# Tuning a nanobody against a DUF4115 domain

The starting design was a nanobody (VHH) set against a DUF4115 domain-containing protein from a Planctomycetota bacterium.

Target sequence: MTPSLDPPIRAPSTVMEGGTLVVETAAGVKEVTIAIPGGGTRRVRVSNGRAEFLLPPGVRGGTPIFVGDGTKPVPFTTTVMVVGSP

Starting nanobody: QVQLQESGGGLVQAGGSLRLSCAASGSISSLPVVGWYRQAPGKQRELVAHSIRGGYTYYADSVKGRFTISRDNAKNTVYLQMNSLKPEDTAVYYCNAIRLGPDFKLTDYWGQGTQVTVSS

Predicted starting complex, target first:
């Protein structure tokens, strides 16, 4: 028996303005929580170990996006930085 | 309840350097994002740099290669090292931090600002 060491969510370090953030999840994660400064909190359904989130208009380079797995009392979280077009 | 206080601004000649400091009243190690913004007269406040817990840093294109953000968790202080300063860097510089609460709600904290003036 090999215990799982995978984190419940994995996300890239960056995502392009206007792009889609793809979050990969461990088995059993049914949705992820996404928070954006000034943009509130959203829940995104997981399908086939992935959650996809199209960045809203106006989310510019330098904006941090927070992604969590919803675990209580302390969720696993990671941060994705929005970057501008080259 | 994070309070931020900037220091280190002043007048400097073009080509010079300044180091800004931002002292926090609470532990910065629990803050996922800290950063610096600036606002020049007649312009909108703009992001200069962010530091994400875990070491990732982001810089505005206009300051890349000249500015460096850093954290000192032991001193609860965020720094902005500004090198090769240009007159267009003249602005009030604001320290910023973002806290992520238990309901996944975000709280921004802002300092009062420190003036940086770069003369020709």

All structures here were modeled, and all binding outcomes were predicted from them, not measured. Residues are numbered sequentially along each chain, without an antibody numbering scheme.

The nanobody lay mainly across the target's strands. Its CDR1 and CDR3 loops met around target Phe66, with binder Phe104 reaching a broad patch beside it. CDR2 covered target Met81 and its surroundings, while framework Leu47 touched target Gly62. Each step below was made on the working design, the best one up to that point, and compared with it.

## 1. P32N + Y56R

Binder Pro32, in CDR1, rested on target Phe66, and Tyr56, in CDR2, lay against target Thr14 and Met81. With both replaced, predicted binding improved, and the pair entered the working design.

Asn32 still touched Phe66, while Arg56 hydrogen-bonded to the target backbone at Ser13 and Thr79. Arginine's long side chain suits exposed carbonyls, but neither substitution can be credited alone.

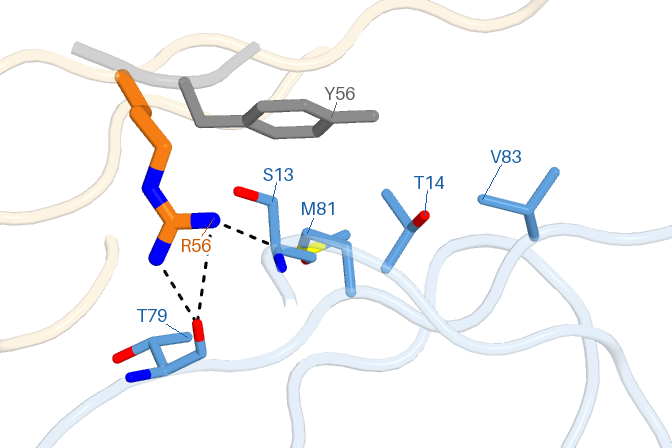
Y56R near target Ser13, Thr79 and Met81, with the old side chain in gray, the new one in orange and target residues in blue. Here and below, any dashes link polar atoms that lie close in one sampled model; the text counts only contacts that most of the models share.

## 2. R56I

This step exchanged Arg56, with its bonds to target Ser13 and Thr79, for a branched hydrocarbon. Predicted binding was essentially unchanged, and arginine stayed.

Ile56 touched Ser13 without hydrogen bonding, which suggests that arginine's bonds were dispensable.

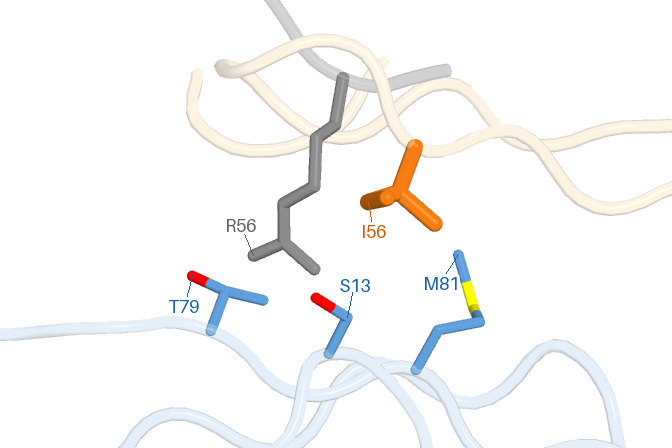
R56I beside target Ser13, Thr79 and Met81.

## 3. L106W

In CDR3, Leu106 nestled against target Ala35, Ile36, Pro37 and Phe66. Tryptophan in its place was predicted to weaken binding.

Trp106 reached target Gly40 but left Phe66, and binder Phe104 stopped resting against target Thr41. The rigid double ring probably fitted poorly where leucine had sat.

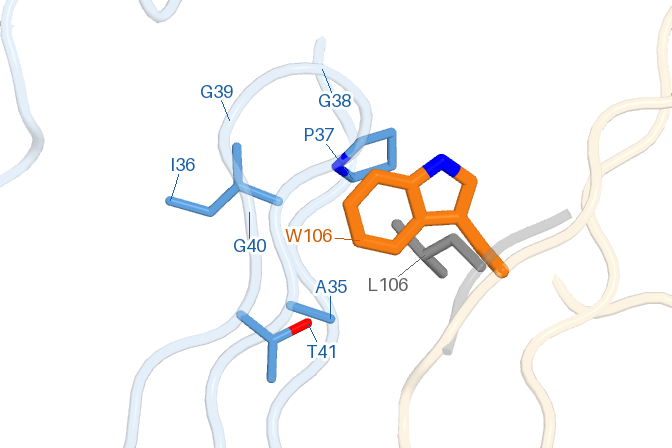
L106W along the target stretch from Ala35 to Thr41.

## 4. L106F

The same leucine, between target Ala35, Ile36, Pro37 and Phe66, next became phenylalanine. Predicted affinity fell sharply.

Phe106 kept all of leucine's partners, though binder Phe104 lost target Ile34. The ring may have disturbed its neighbor, but the contacts don't explain so large a drop.

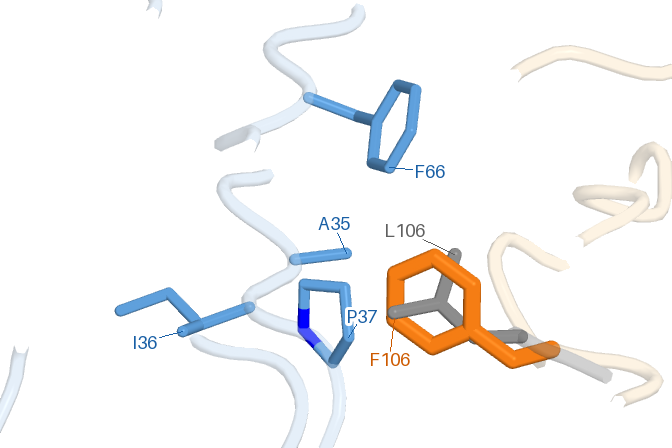
L106F among target Ala35, Ile36, Pro37 and Phe66.

## 5. D108L

Asp108, further along CDR3, had no stable contact with the target. Changing it to leucine was predicted to be helpful, and the substitution was carried forward.

Leu108 had no stable partner either, so contacts don't account for the gain. Removing a charge near a nonpolar interface, or altering the loop's preferred shape, might have contributed.

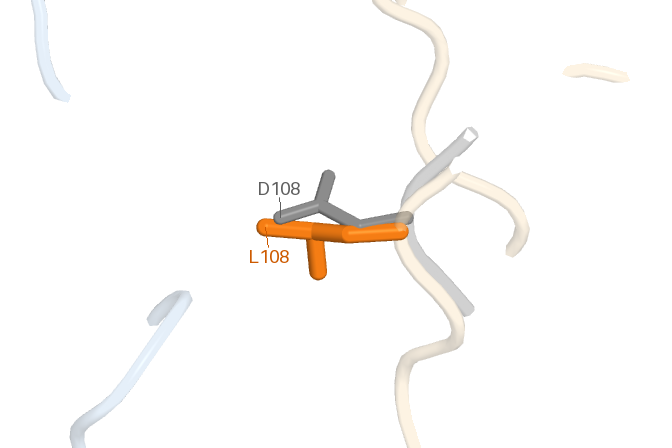
D108L, with no target residue near enough to be drawn.

## 6. L106F with Leu108 present

Leu106 still touched target Ala35, Ile36, Pro37 and Phe66 when phenylalanine was tried in the updated working design. The variant was expected to be a much weaker binder.

As before, the ring kept those partners while binder Phe104 lost target Ile34. The repeat supports the idea that this spot prefers leucine's shape to an aromatic ring.

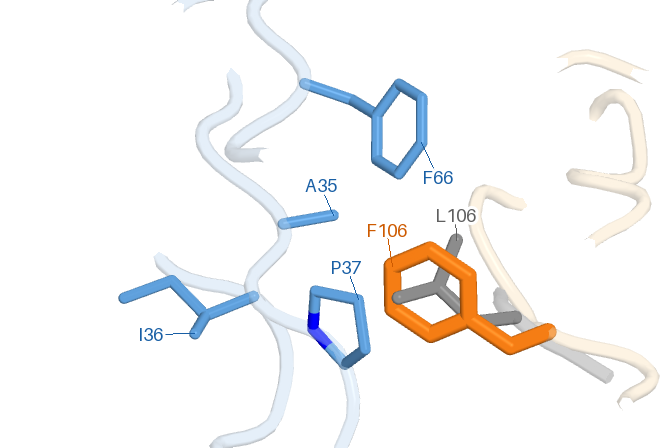
L106F in the Leu108 background, with target Ala35, Ile36, Pro37 and Phe66.

## 7. Y58L

Tyr58, in CDR2, lay over target Gly62 and Met81. Swapping it for leucine reduced predicted binding.

Leu58 touched only Met81, although binder Leu108 now reached target Pro37. A flat ring may cover this surface better than a branched chain can.

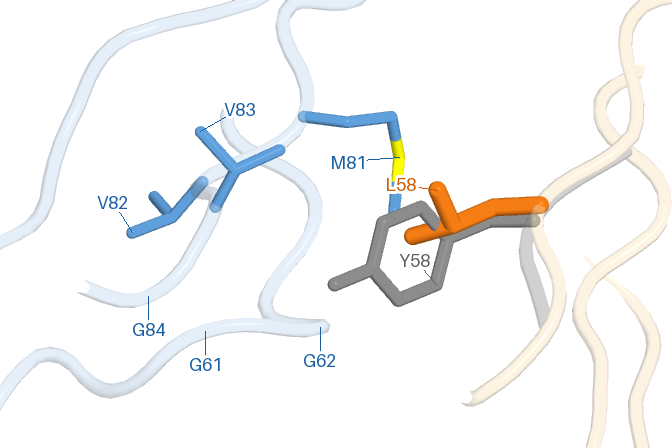
Y58L near target Gly61, Gly62, Met81 and Val83.

## 8. I98W + K105N

Both positions were in CDR3, where Ile98 contacted target Pro64 and Phe66, and Lys105 only grazed target Thr41. Together the substitutions were predicted to be harmful.

Trp98 added target Pro37, and Asn105 remained peripheral. In CDR2, His50 lost its hydrogen bond to target Gly62, and Tyr58 traded Gly62 for Val83. Tryptophan's bulk may have nudged the binder, though its effect wasn't isolated.

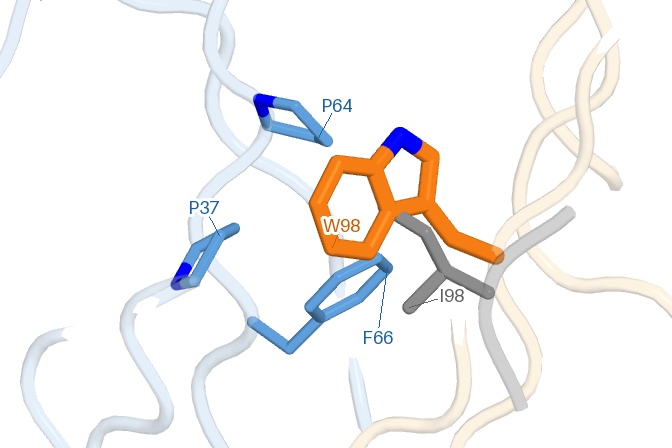
I98W with target Pro37, Pro64 and Phe66.

## 9. H50Y + Y58T

Binder His50 hydrogen-bonded to the backbone of target Gly62 and touched Pro64, while Tyr58 covered target Gly62 and Met81. Replacing both reduced predicted binding greatly.

Tyr50 touched Gly62, Pro64 and Met81 but made no hydrogen bond, and Thr58 retained only Met81. Losing the bond, losing the ring at 58, or both could have been responsible.

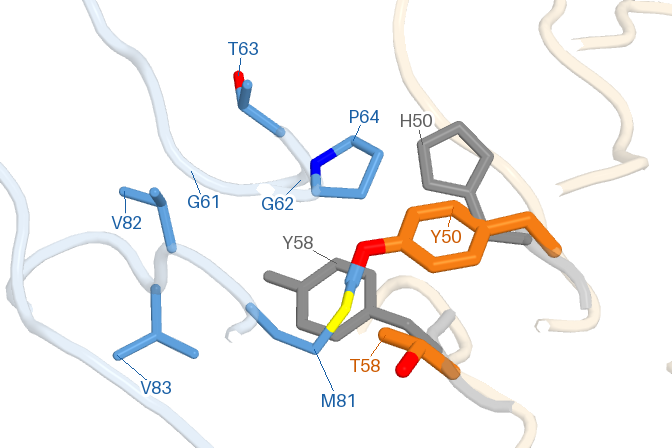
H50Y + Y58T around target Gly62, Pro64 and Met81.

## 10. Y58F

This substitution removed just the hydroxyl from Tyr58, the ring over target Gly62 and Met81. It was predicted to be harmless but no improvement, so tyrosine remained.

Like leucine, Phe58 kept Met81 and lost Gly62. Their different outcomes suggest that the aromatic ring mattered more than either the hydroxyl or the Gly62 contact.

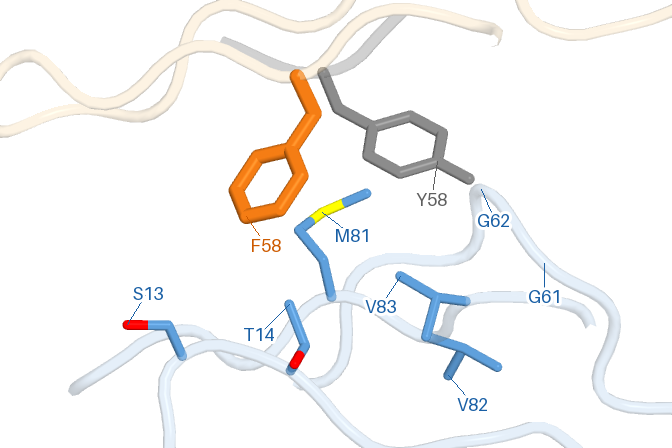
Y58F near target Gly61, Gly62, Met81 and Val83.

## 11. Y58D

Here a short, negatively charged side chain replaced Tyr58 over target Gly62 and Met81. Predicted affinity fell.

Asp58 still touched Met81, but its neighbors rearranged. Binder Tyr37 took over His50's hydrogen bond to target Gly62, and Leu47 gained Met81 as Ile52 lost it. A carboxylate was probably a poor cover for the nonpolar methionine.

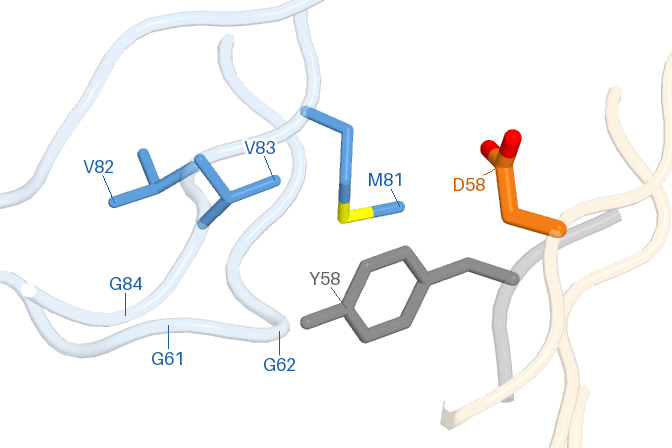
Y58D beside target Gly62, Met81 and Val83.

## 12. N32V + V33Y

In CDR1, Asn32 touched target Phe66, and Val33 sat against target Pro64 and Phe66. The double substitution was predicted to weaken binding severely.

The nanobody adopted a different pose, with Val32 on Phe66 and Tyr33 against Pro37, Pro64 and Phe66. Tyrosine may have been too large for the original arrangement, but the two changes weren't tested separately.

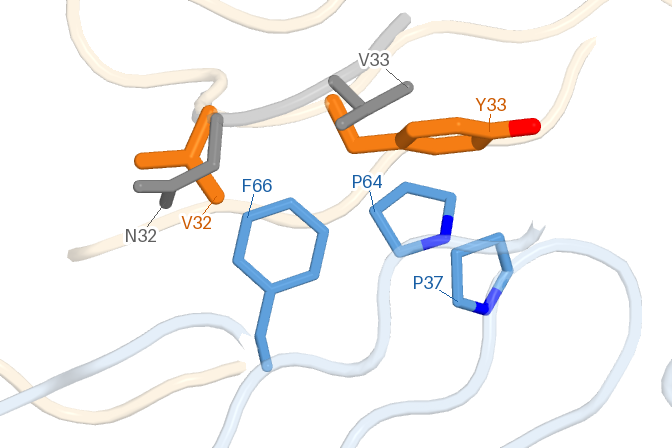
N32V + V33Y near target Pro37, Pro64 and Phe66, with the old binder laid onto the new pose.

## 13. F104Y + L106N

Binder Phe104 contacted target Thr33, Ile34, Ala35, Thr41, Phe66, Val67, Gly68, Pro75 and Thr77, and its backbone hydrogen-bonded to Thr41. Leu106 filled the adjoining spot by target Ala35 and Pro37. With both made more polar, predicted affinity plunged.

The variant could not be placed reliably on the target, so its contacts are unknown. Burying polar groups in this patch was plausibly costly, though either substitution could have dominated.

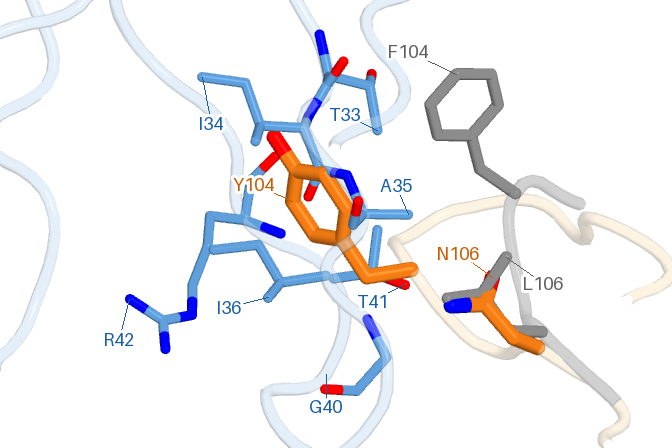
F104Y + L106N laid onto the earlier design's pose, near target Thr33, Ala35, Pro37 and Thr41.

## 14. F104H

Phe104 alone was changed this time, within its patch between target Thr33, Phe66 and Pro75. The histidine variant was expected to be a far weaker binder.

His104 kept the backbone bond to Thr41, still touched Pro75 and gained a hydrogen bond to Thr33. However, it lost Ile34, Ala35, Phe66, Val67, Gly68 and Thr77. The new bond apparently couldn't make up for the broad nonpolar contact of a phenyl ring.

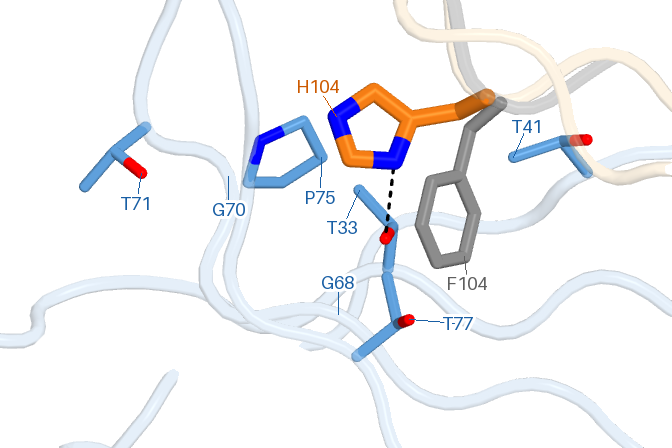
F104H among target Thr33, Thr41, Gly68, Pro75 and Thr77.

## 15. Y58A

Alanine trimmed Tyr58, which lay on target Gly62 and Met81, down to a methyl group. The change was predicted to be harmful.

Ala58 only just reached Met81. Taken with leucine, aspartate and phenylalanine, it pointed to a preference for an aromatic ring here.

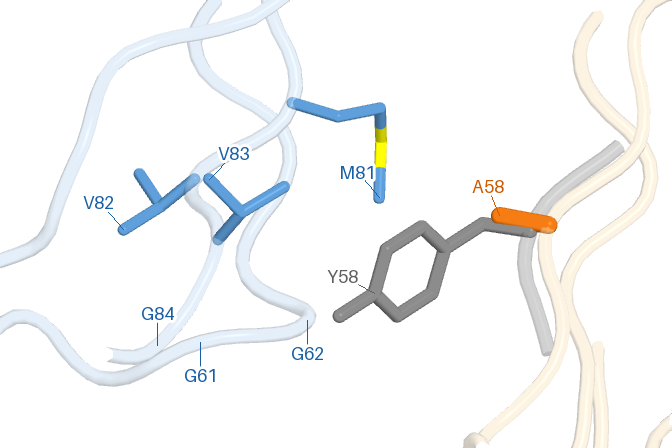
Y58A near target Gly62, Met81 and Val83.

## 16. I52F

Ile52, in CDR2, rested against target Thr79 and Met81. Phenylalanine there was predicted to strengthen binding, and it joined the working design.

Phe52 kept both partners and extended to target Pro64, probably bridging neighboring strands more fully. Elsewhere, binder Tyr58 gained target Gly61 and Leu108 gained Pro37, while Val33 lost Phe66 and His50 lost Pro64.

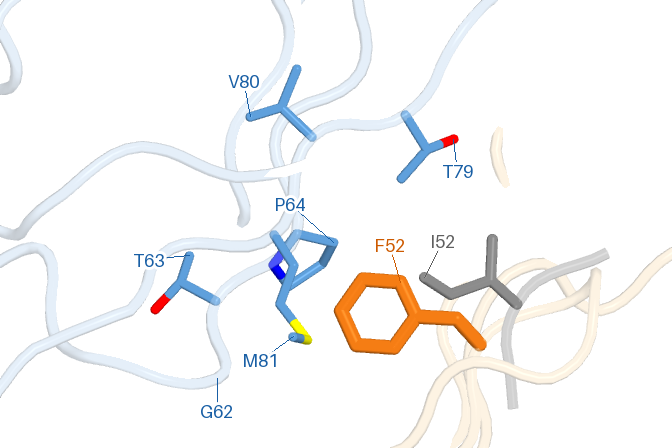
I52F with target Pro64, Thr79 and Met81.

## 17. T57E

Thr57, also in CDR2, made only glancing contact with target Met81. Glutamate left predicted binding about the same and wasn't kept.

Glu57 was equally marginal to the interface, which probably explains why its charge was tolerated.

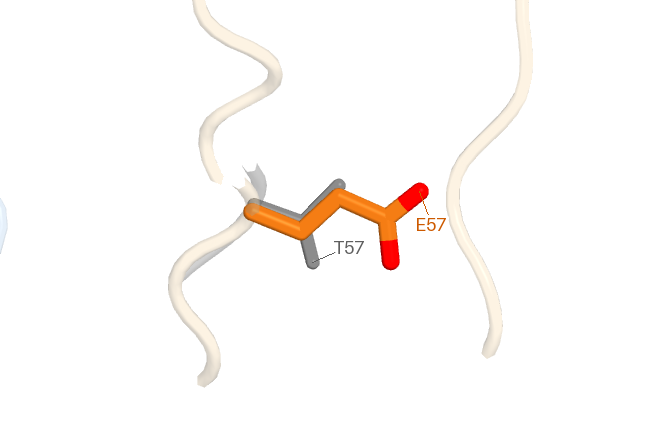
T57E, with no target residue close enough to appear.

## The resulting design

The best design overall came from step 16 and carried P32N + I52F + Y56R + D108L. It was expected to be a much stronger binder than the starting nanobody, and its interface was modeled with confidence.

Final nanobody: QVQLQESGGGLVQAGGSLRLSCAASGSISSLNVVGWYRQAPGKQRELVAHSFRGGRTYYADSVKGRFTISRDNAKNTVYLQMNSLKPEDTAVYYCNAIRLGPDFKLTLYWGQGTQVTVSS

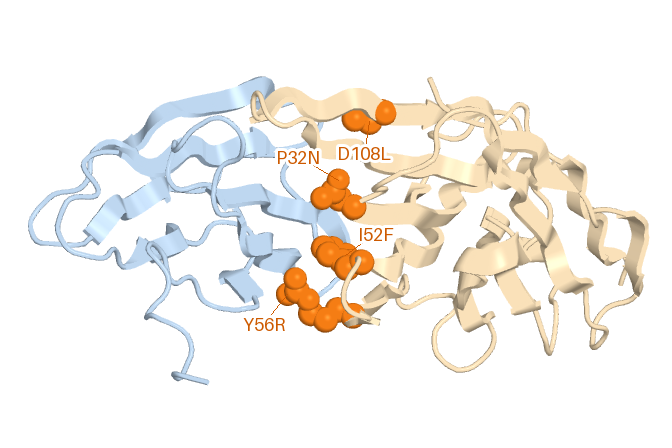
The whole final complex, with the target in pale blue, the binder in pale orange and side chains that differ from the start as orange spheres.

## What this target wants

The predictions favor well-fitted nonpolar side chains across the target's strands. In CDR3, that means phenylalanine at binder position 104, on the patch between target Thr33, Phe66 and Pro75, and leucine at 106, against target Ala35, Pro37 and Phe66. Avoid histidine at 104, aromatic rings at 106, and making both positions polar. Leucine is preferred to aspartate at 108, although that gain appeared without a stable contact.

In CDR2, the models favor phenylalanine at 52, spanning target Pro64, Thr79 and Met81, and tyrosine or phenylalanine at 58, over Met81. Smaller or acidic replacements at 58 are best avoided. Position 56 accepts arginine or isoleucine, and 57 tolerates glutamate.

More tentatively, keep binder His50 for its bond to target Gly62, and keep Val33 and Ile98 compact beside target Pro64, since larger rings at these positions were tried only in pairs that lowered predicted binding. Throughout, reaching more of the target or adding a hydrogen bond was no guarantee of better predicted affinity, especially when neighboring contacts were disturbed.